Engineer: The target is a DUF6884 domain-containing protein from Flavobacteriales, possibly just one domain of it. The binder is a nanobody, and both chains are numbered sequentially from their first residue.
Target sequence: MAKKVYVTYCSAEKSKETKDLPAIDRYESDRIDYVHALAKQDKARFMILSGKFGLLEPSTKIPYYDHLLKAFETNRLGKTVAKQLKQHKGISIVFHSHWIDKDMQVAPYIEVMTDACELAKIPFELMILDEEVSL
Starting nanobody: QVQLVESGGGLVQPGGRLRLSCAASGFTYKIIITQWYRQSPGTERELVAAILKNGQIVDYGDSVKGRFTISRDNAKTTVYLEMNSLKPEDTATYYCSAWTATQQYWGRGTQVTVSS

In silico complex, binder last:
């Protein structure tokens, strides 16, 4: 059976700490924390999809940045993420997000992940978060 | 020039079957998600079904589960809604919608009427 990797997208809200922080601490998001906890409960690996850096382990240190993923960037970021995914054998992606009608900013992230999984020949599943989970 | 065109609506008796089509043209960005919505007069528009560009069926509305199937063609330019065991409650205007990374698009809708 393929090992599941839970992924969710980054947040606009970030710690403004000047030093590099682990990705999980850089992003200030109850949604990211919720999916991280869910991955731990299910004994699944967890990663964060950054609009700037691609797939990040929660412990990967990143600088502060202010960049919103735009539609014209998704092709390049998709190729970057596909390269990252190819470094892992026997995995499948479970991408956790709110439905696109609730969080329209997720659209480019869904495109990046689906393109990347297609290129890397890795199964992809979109899992819709309960509406009570914060954006 | 971007268009979503629904077809296949009509009048059908209870227990009947219809197949709706949504043909997409003129898109410069990839379609990520295609959705079917429906709306009866005096009600809010409701999601019926959704399909991702990788073919994953994301959702069916509770009222249509087991009766409706969303699918798409090999060229991935047309999305279908197969409607079986139709009920008078399924009477509505059915809309095709598509998301790109930039925005949502809507078709004009096609009428489905289920009546004796």
């Amino acid at each position: 059976m393929a090992k599941k990797v839970y992924v969710t997208y980054c947040s606009a809200e970030k710690s403004k700490e000047t030093k590099d922080l682990p990705a999980i601490d850089r992003y200030e998001s109850d949604r990211i924390d919720y999916v991280h906890a869910l991955a731990k409960q299910d004994k699944a690996r967890f990663m964060i999809l950054s609009g700037k850096f691609g797939l990040l382990e929660p412990s990967t240190k990143i600088p502060y940045y202010d960049h919103l993923l735009k539609a014209f960037e998704t092709n390049r970021l998709g190729k970057t993420v596909a390269k990252q995914l190819k470094q892992h054998k026997g995995i499948s992606i479970v991408f956790h997000s709110h439905w696109i009608d609730k969080d329209m900013q997720v659209a480019p992230y869904i495109e990046v992940m689906t393109d990347a999984c297609e290129l890397a020949k890795i199964p992809f599943e979109l899992m819709i978060l309960d509406e009570e989970v914060s954006l | 020039q971007v268009q979503l065109v629904e077809s296949g609506g009509g009048l059908v008796q209870p227990g009947g079957r219809l197949r709706l089509s949504c043909a997409a043209s003129g898109f410069t960005y990839k379609i990520i998600i295609t959705q079917w919505y429906r709306q009866s007069p005096g009600t809010e528009r409701e999601l019926v079904a959704a399909i991702l560009k990788n073919g994953q069926i994301v959702d069916y509305g509770d009222s249509v589960k087991g009766r409706f199937t969303i699918s798409r063609d090999n060229a991935k330019t047309t999305v279908y809604l197969e409607m079986n065991s139709l009920k008078p409650e399924d009477t509505a205007t059915y809309y095709c919608s598509a998301w790109t990374a930039t925005q949502q698009y809507w078709g004009r809708g096609t009428q489905v009427t289920v009546s004796s």
What does the site look like?

Analyst: It is a greasy surface with an acidic rim. W99, I100, A107, I110, L126 and I128 of the target offer hydrophobic contact, while its D101, E111, D115 and E118 bring negative charge. Most of this lies on helices, with F124 to I128 on a strand. Every structure here is a computer model, and every verdict on binding is a prediction drawn from such models, not a measurement.

Engineer: Trial 1 is L52S+K53R, both in CDR2. In the starting design, L52 packs against the target's F124 and L126, and K53 reaches T114 and D115. How would you categorise the pair?

Analyst: Affinity-reducing, by a large predicted margin, so the starting design remains the working design. K53 makes a hydrogen bond to T114 and a salt bridge with D115. The variant has no reliable modelled placement, so its new contacts can't be read. Serine is small and polar, which probably suits the greasy patch under L52 poorly, but the pair can't be separated.

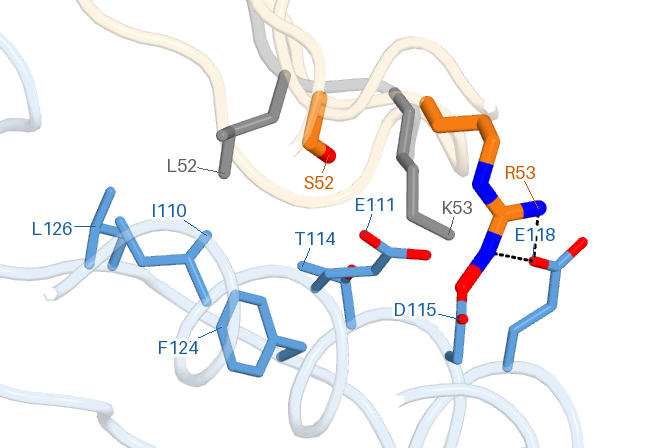
Close-up of L52S+K53R, old side chains gray, new ones orange, and target residues including T114, D115, F124 and L126 blue. Each close-up shows one of several predicted models, with close polar atoms joined by dashes; the discussion ignores those that don't recur across predictions.

Engineer: Trial 2 is Y29F+T102S. Y29, in CDR1, packs against the target's A71; T102, in CDR3, only grazes it. Does the pair tighten or loosen the modelled complex?

Analyst: It tightens the complex, according to the prediction, and both mutations carry forward. The direct contacts don't explain why: F29 loses its steady touch on A71, and S102 grazes it much as T102 did. Elsewhere, the binder's L47 now packs on the target's W99, and A101 adds E111. Neither mutation can claim the gain alone.

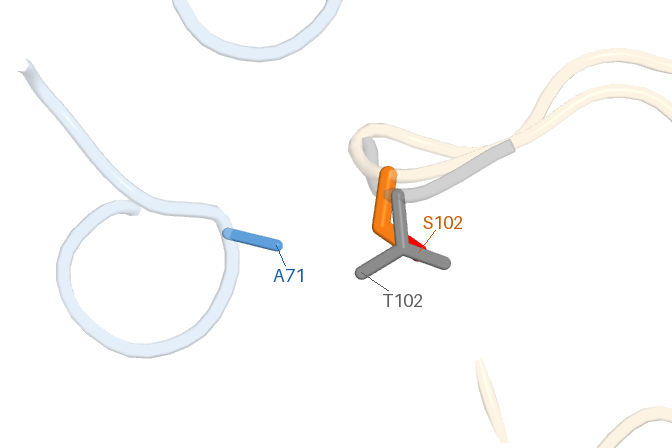
Close-up of T102S beside the target's A71.

Engineer: Trial 3 is T100S+A101L, in CDR3. A101 packs against the target's A71, P108 and E111, while T100 lightly meets A107. Does this variant outperform the working design?

Analyst: No, it is predicted to underperform badly, and the working design stays. L101 keeps only faint contact with A71 and E111, and the binder's I32 loses A107 and I110. S102 gains packing on A71 and a hydrogen bond from its backbone to E111, evidently not enough to compensate. Leucine may simply be too bulky where alanine sits, though S100 shares the result.

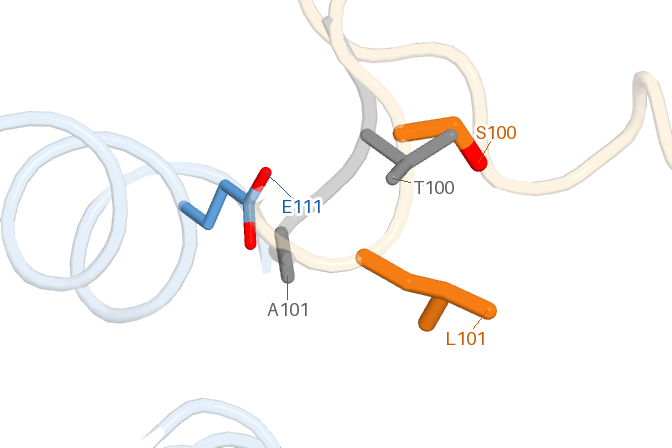
Close-up of T100S+A101L near the target's E111, with the old binder laid onto the new pose.

Engineer: Trial 4 is I32V+A101Q. I32, in CDR1, packs on the target's A107, I110 and E111. Is this an upgrade?

Analyst: No, it's a steep predicted downgrade, and neither mutation is kept. V32 leaves all three of those residues and touches T114 instead. Q101 only skims A71 and E111, and the binder's K30 drops its salt bridge with D115. Valine's smaller side chain probably fills the greasy surface less well, but Q101 may be equally to blame.

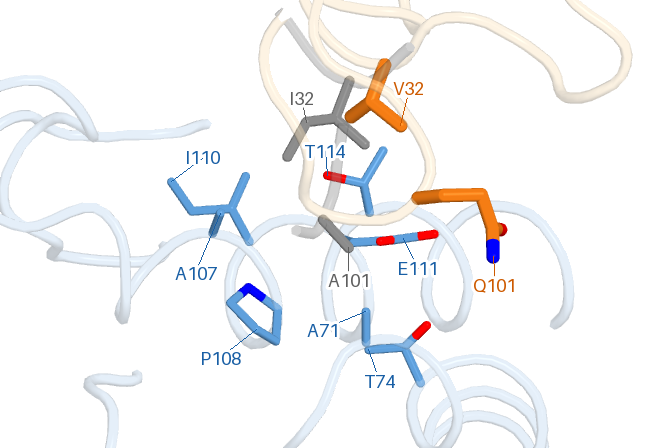
Close-up of I32V+A101Q, with the target's A71, A107, I110, E111 and T114 among the residues drawn.

Engineer: Trial 5 is K53F+N54R, neighbours in CDR2. K53 now bridges to both D115 and E118 of the target, and N54 hydrogen-bonds to the backbone of F124. How well would this binder bind?

Analyst: Probably much less well than before, so the working design is unchanged. F53 has no steady contact with the target. R54 does form a salt bridge with E118 and a hydrogen bond to the backbone of T114, but the bond to F124 is gone, as is L47's packing on W99. Phenylalanine has no charge to offer the acidic rim, a likely part of the loss.

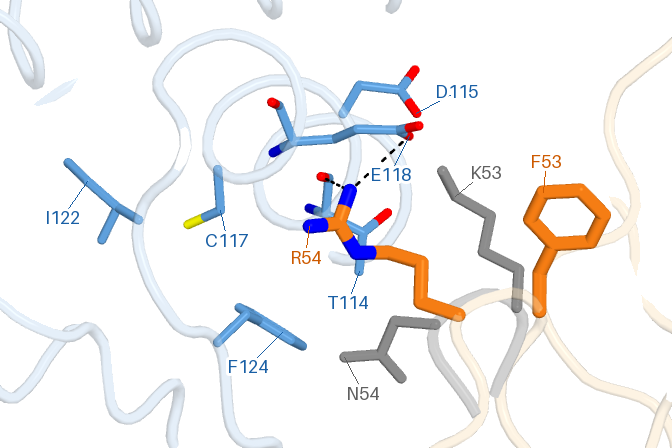
Close-up of K53F+N54R with the target's T114, D115, E118 and F124.

Engineer: Trial 6 is A50P+L52V, also in CDR2. A50 packs on the target's W99 and L52 on L126. Which category?

Analyst: Affinity-reducing, with a large predicted drop; the working design holds. P50 still packs on W99, but V52 makes only slight contact with T114 and L126. The binder's K53 also loses its bridge to E118, and A101 loses E111. The shorter valine may not reach the greasy surface as leucine does, though proline's rigidity could matter too.

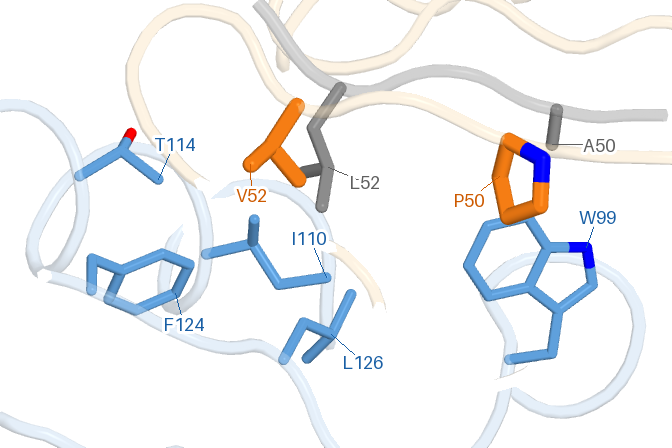
Close-up of A50P+L52V with the target's W99, T114, F124 and L126.

Engineer: Trial 7 is N54L+T100S. It swaps N54's polar side chain for a greasy one and trims T100 in CDR3. Tighter or looser?

Analyst: Looser, and by a lot, in the model's estimate, so both are dropped. L54 packs on the target's T114, E118 and F124 but gives up the hydrogen bond to F124's backbone. S100 has no steady contact, and I32, I33 and A101 each lose a target neighbour. Leucine can't replace that side-chain hydrogen bond, which may be part of the cost.

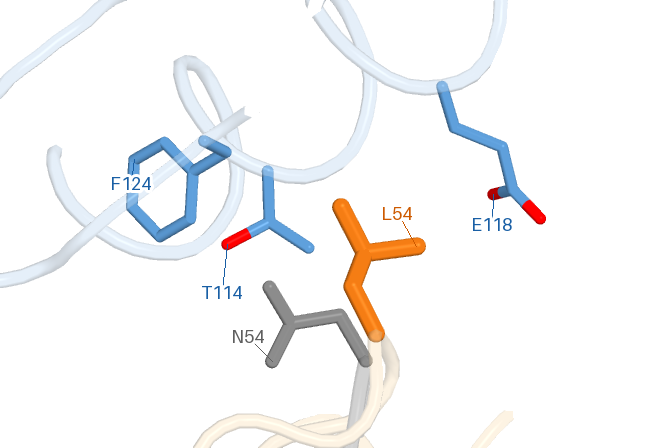
Close-up of N54L with the target's T114, E118 and F124.

Engineer: Trial 8 is Q56H+A101M. Q56, in CDR2, packs on the target's E125 and L126 and hydrogen-bonds to L126's backbone. A101 is the small CDR3 residue from before. Does the pair outperform the working design?

Analyst: No, it is predicted to fall far short, and the working design stands. The model finds no dependable placement for the variant, so there are no new contacts to interpret. Methionine is much larger than alanine, so crowding is a reasonable suspicion, but histidine at position 56 could be as responsible.

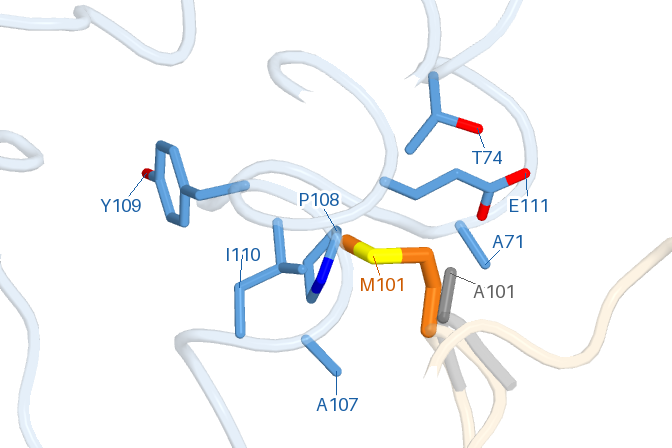
Close-up of A101M near the target's A71, P108 and E111, with the variant laid onto the earlier design's pose.

Engineer: Trial 9 is V58I alone. V58, at the end of CDR2, packs on the target's W99, L126 and I128. An upgrade?

Analyst: Yes, a predicted upgrade, and I58 joins the working design. As a single mutation, it earns the credit itself. The contacts don't explain it, though: in this model I58 packs only on W99, having let go of L126 and I128. Isoleucine's extra greasy bulk suits such a surface in principle, but that is only an inference.

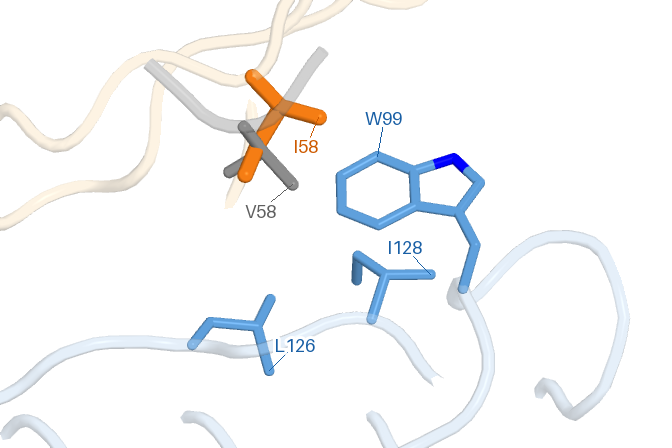
Close-up of V58I with the target's W99, L126 and I128.

Engineer: Trial 10 is I33L alone. I33, in CDR1, packs on the target's W99 and I100. How well does the result bind?

Analyst: Probably less well than before, a clear step down but not a collapse; I33 stays. L33 packs on the same two residues, and the binder's L52 even gains F124. The visible loss is K53's salt bridge with E118. The two side chains are equally greasy but differently shaped, so fit may matter, though the contacts don't settle it.

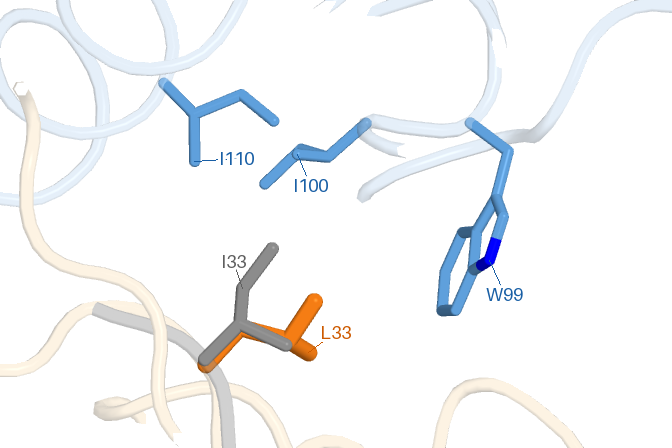
Close-up of I33L with the target's W99, I100 and I110.

Engineer: Trial 11 is L52I+K53G. It reshapes one greasy CDR2 side chain and removes its charged neighbour, which holds the target's T114, D115 and E118. Which category?

Analyst: Affinity-reducing, again by a wide predicted margin, so nothing carries forward. No trustworthy pose emerges for the variant. Glycine has no side chain, so it can't supply K53's salt bridges, a likely contributor. The share due to I52 is unknown.

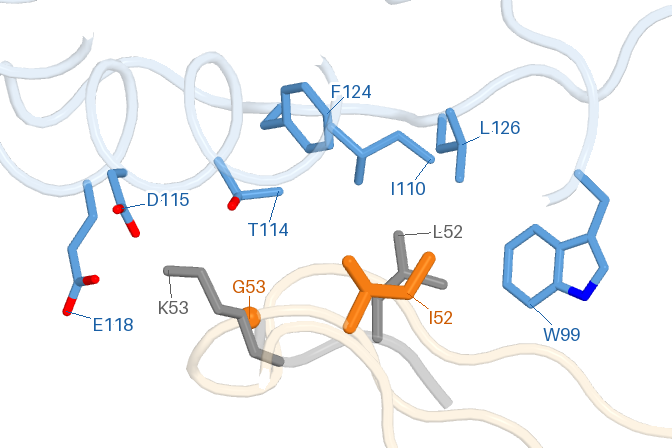
Close-up of L52I+K53G with the target's T114, D115, E118 and L126 among the residues drawn.

Engineer: Trial 12 is K30R+I33Y, both in CDR1. K30 bridges to the target's D115, and I33 packs on W99 and I100. Tighter or looser?

Analyst: Tighter, the prediction says, and both mutations enter the working design. R30 bridges to E111 instead and hydrogen-bonds to the backbone of A71. Y33 keeps both packing contacts and adds hydrogen bonds to D101 and to I100's backbone. K53 loses E118 and A101 loses E111, yet the balance is favourable. Tyrosine probably helps by being both aromatic and polar, but the pair's gain can't be divided.

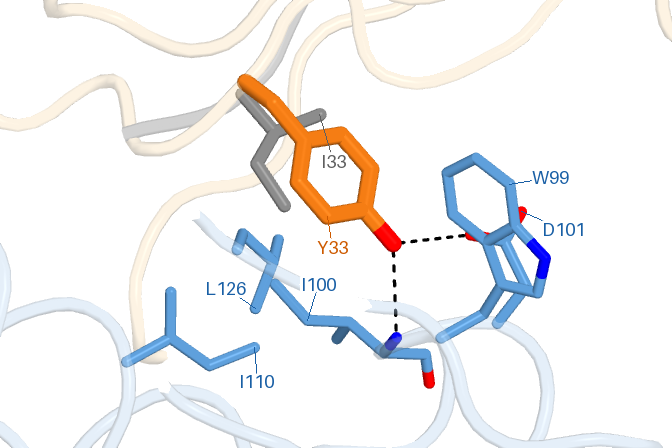
Close-up of I33Y with the target's W99, I100 and D101.

Engineer: Trial 13 is I32F+Q56N. I32 now packs on the target's I100, A107, I110 and E111; Q56 packs on E125 and bonds to L126's backbone. Does the variant outperform?

Analyst: No, it underperforms heavily in the prediction, and the working design is kept. The variant's pose is too uncertain to read. Phenylalanine is greasy but larger than isoleucine, so it may not fit the same space; asparagine is shorter than glutamine and may miss its partner. Either could dominate.

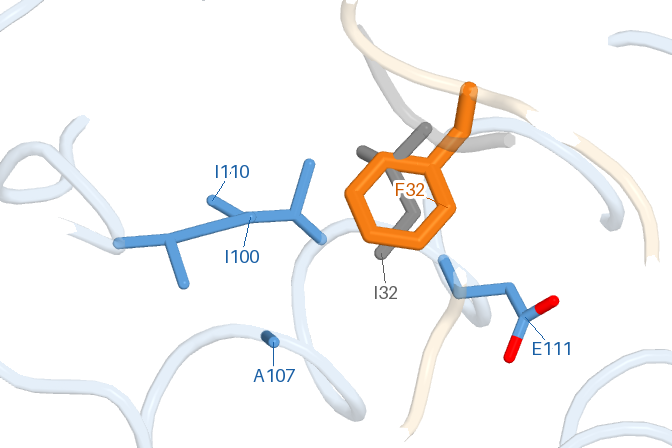
Close-up of I32F near the target's I100, A107, I110 and E111, with the variant laid onto the earlier design's pose.

Engineer: Trial 14 is R30I+I32E. It removes a positive charge from CDR1 and adds a negative one two residues along. Upgrade or downgrade?

Analyst: A severe predicted downgrade, so R30 and I32 remain. Again the model can't place the variant with confidence. Isoleucine can't form R30's salt bridge with the target's E111, and a glutamate at 32 would bring negative charge towards that same acid. Repulsion is a plausible reason, with the two effects inseparable.

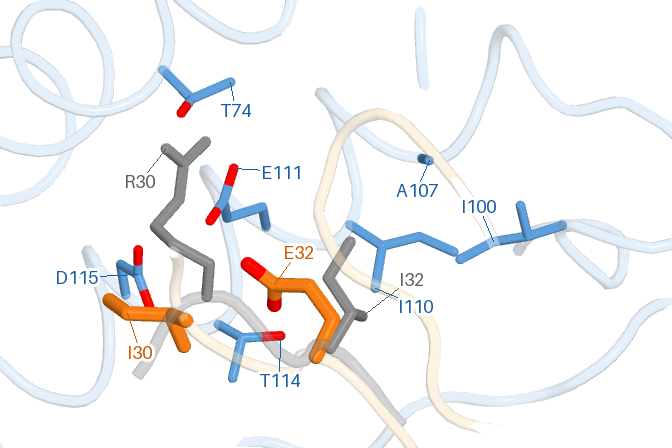
Close-up of R30I+I32E near the target's I110, E111 and D115, with the variant laid onto the earlier design's pose.

Engineer: Trial 15 is I58Y alone. I58 now touches the target's W99, L126 and I128. How well does the tyrosine version bind?

Analyst: Probably less well than before, a plain loss rather than a drastic one; I58 stays. Y58 still packs on W99 and gains a hydrogen bond to L126's backbone, and the binder's Y60 also reaches W99. But L47, A50 and D59 all lose W99, and I128 is no longer touched. A bulkier, more polar side chain seems to suit this greasy spot less.

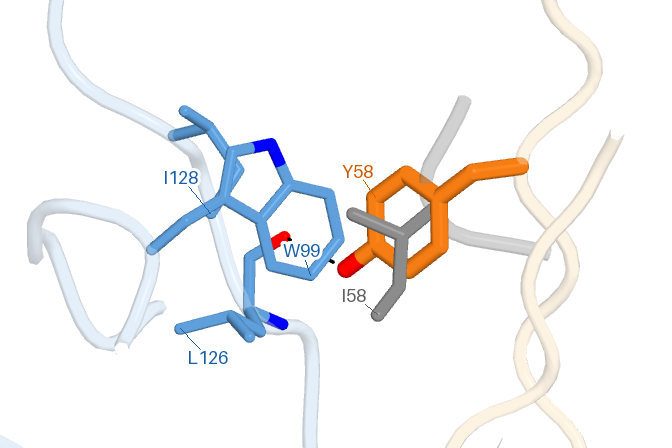
Close-up of I58Y with the target's W99, L126 and I128.

Engineer: Trial 16 is S102G alone, in CDR3. S102 only brushes the target's A71 and M104. Which category?

Analyst: Affinity-reducing, and strongly so by prediction; S102 is retained. G102 gains a hydrogen bond from its backbone to E111, but R30 loses its bond to A71's backbone, and Y33 and Q35 lose theirs to D101. Glycine is unusually flexible, which may unsettle the loop. The damage appears mostly away from the mutated residue.

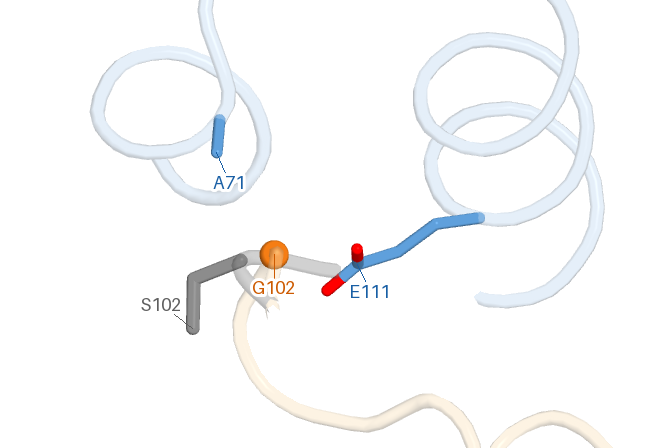
Close-up of S102G near the target's A71 and E111, with the old binder laid onto the new pose.

Engineer: Trial 17 is I32M+I58L. It exchanges two isoleucines, one in CDR1 and one in CDR2, for other greasy side chains. Tighter or looser?

Analyst: Much looser, in the model's view, and the working design is unchanged. No firm pose supports a contact-by-contact reading. Both replacements stay hydrophobic, so greasiness alone seems insufficient; shape may matter, but which position does the harm is unresolved.

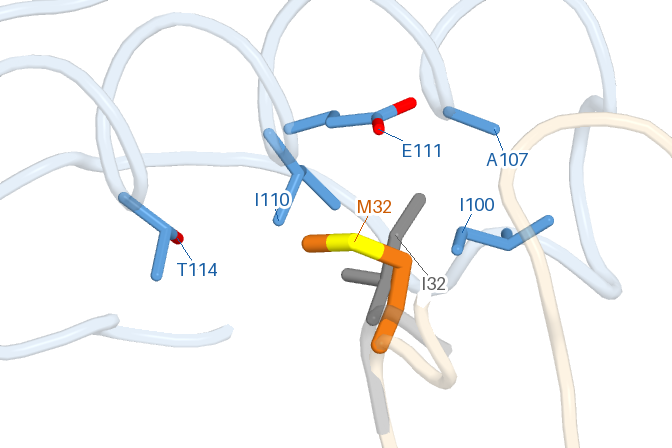
Close-up of I32M with the target's I100, A107, I110 and E111.

Engineer: Which design stands at the end, and what does it carry?

Analyst: The design from trial 12, with Y29F+K30R+I33Y+V58I+T102S. It is predicted to bind far better than the start, with a confidently modelled interface.
Final nanobody: QVQLVESGGGLVQPGGRLRLSCAASGFTFRIIYTQWYRQSPGTERELVAAILKNGQIIDYGDSVKGRFTISRDNAKTTVYLEMNSLKPEDTATYYCSAWTASQQYWGRGTQVTVSS

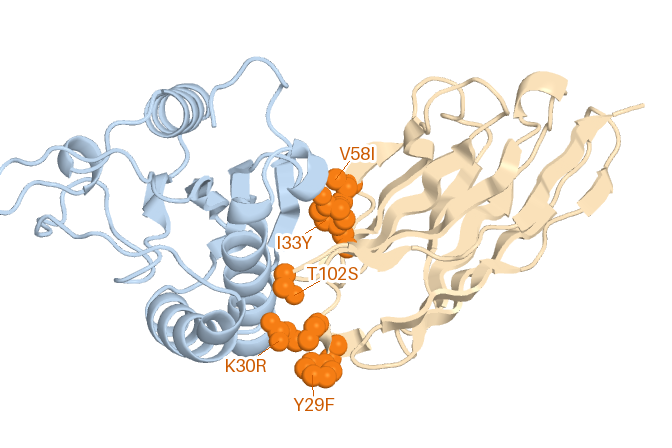
The whole final complex, target pale blue and binder pale orange, with the side chains that differ from the start as orange spheres.

Engineer: So what does this target want from a binder?

Analyst: The predictions favour a greasy centre with charged and polar edges. At 58, isoleucine beats both valine and tyrosine in single swaps. At 32, isoleucine covers I100, A107 and I110 of the target, and valine, phenylalanine, glutamate and methionine all appear in failed pairs. L52 looks similar, with serine, valine and isoleucine failing in company.

Engineer: And the edges?

Analyst: Keep a positive charge at 30 and lysine at 53, facing the target's acids. Arginine at 53 fails only alongside L52S, so it isn't ruled out. Tyrosine at 33 combines packing on W99 with hydrogen bonding to D101, though its gain arrives with K30R; leucine there is worse by itself. N54 and Q56 hold the strand's backbone, and their replacements fail, always in pairs.

Engineer: What should a designer avoid?

Analyst: Be wary of larger side chains at 101, where alanine fits and leucine, glutamine and methionine all sit in losing pairs. Avoid glycine at 102, which fails alone. Avoid adding negative charge near E111. And don't judge by contact counts: V58I is favoured despite showing fewer contacts when it first appears.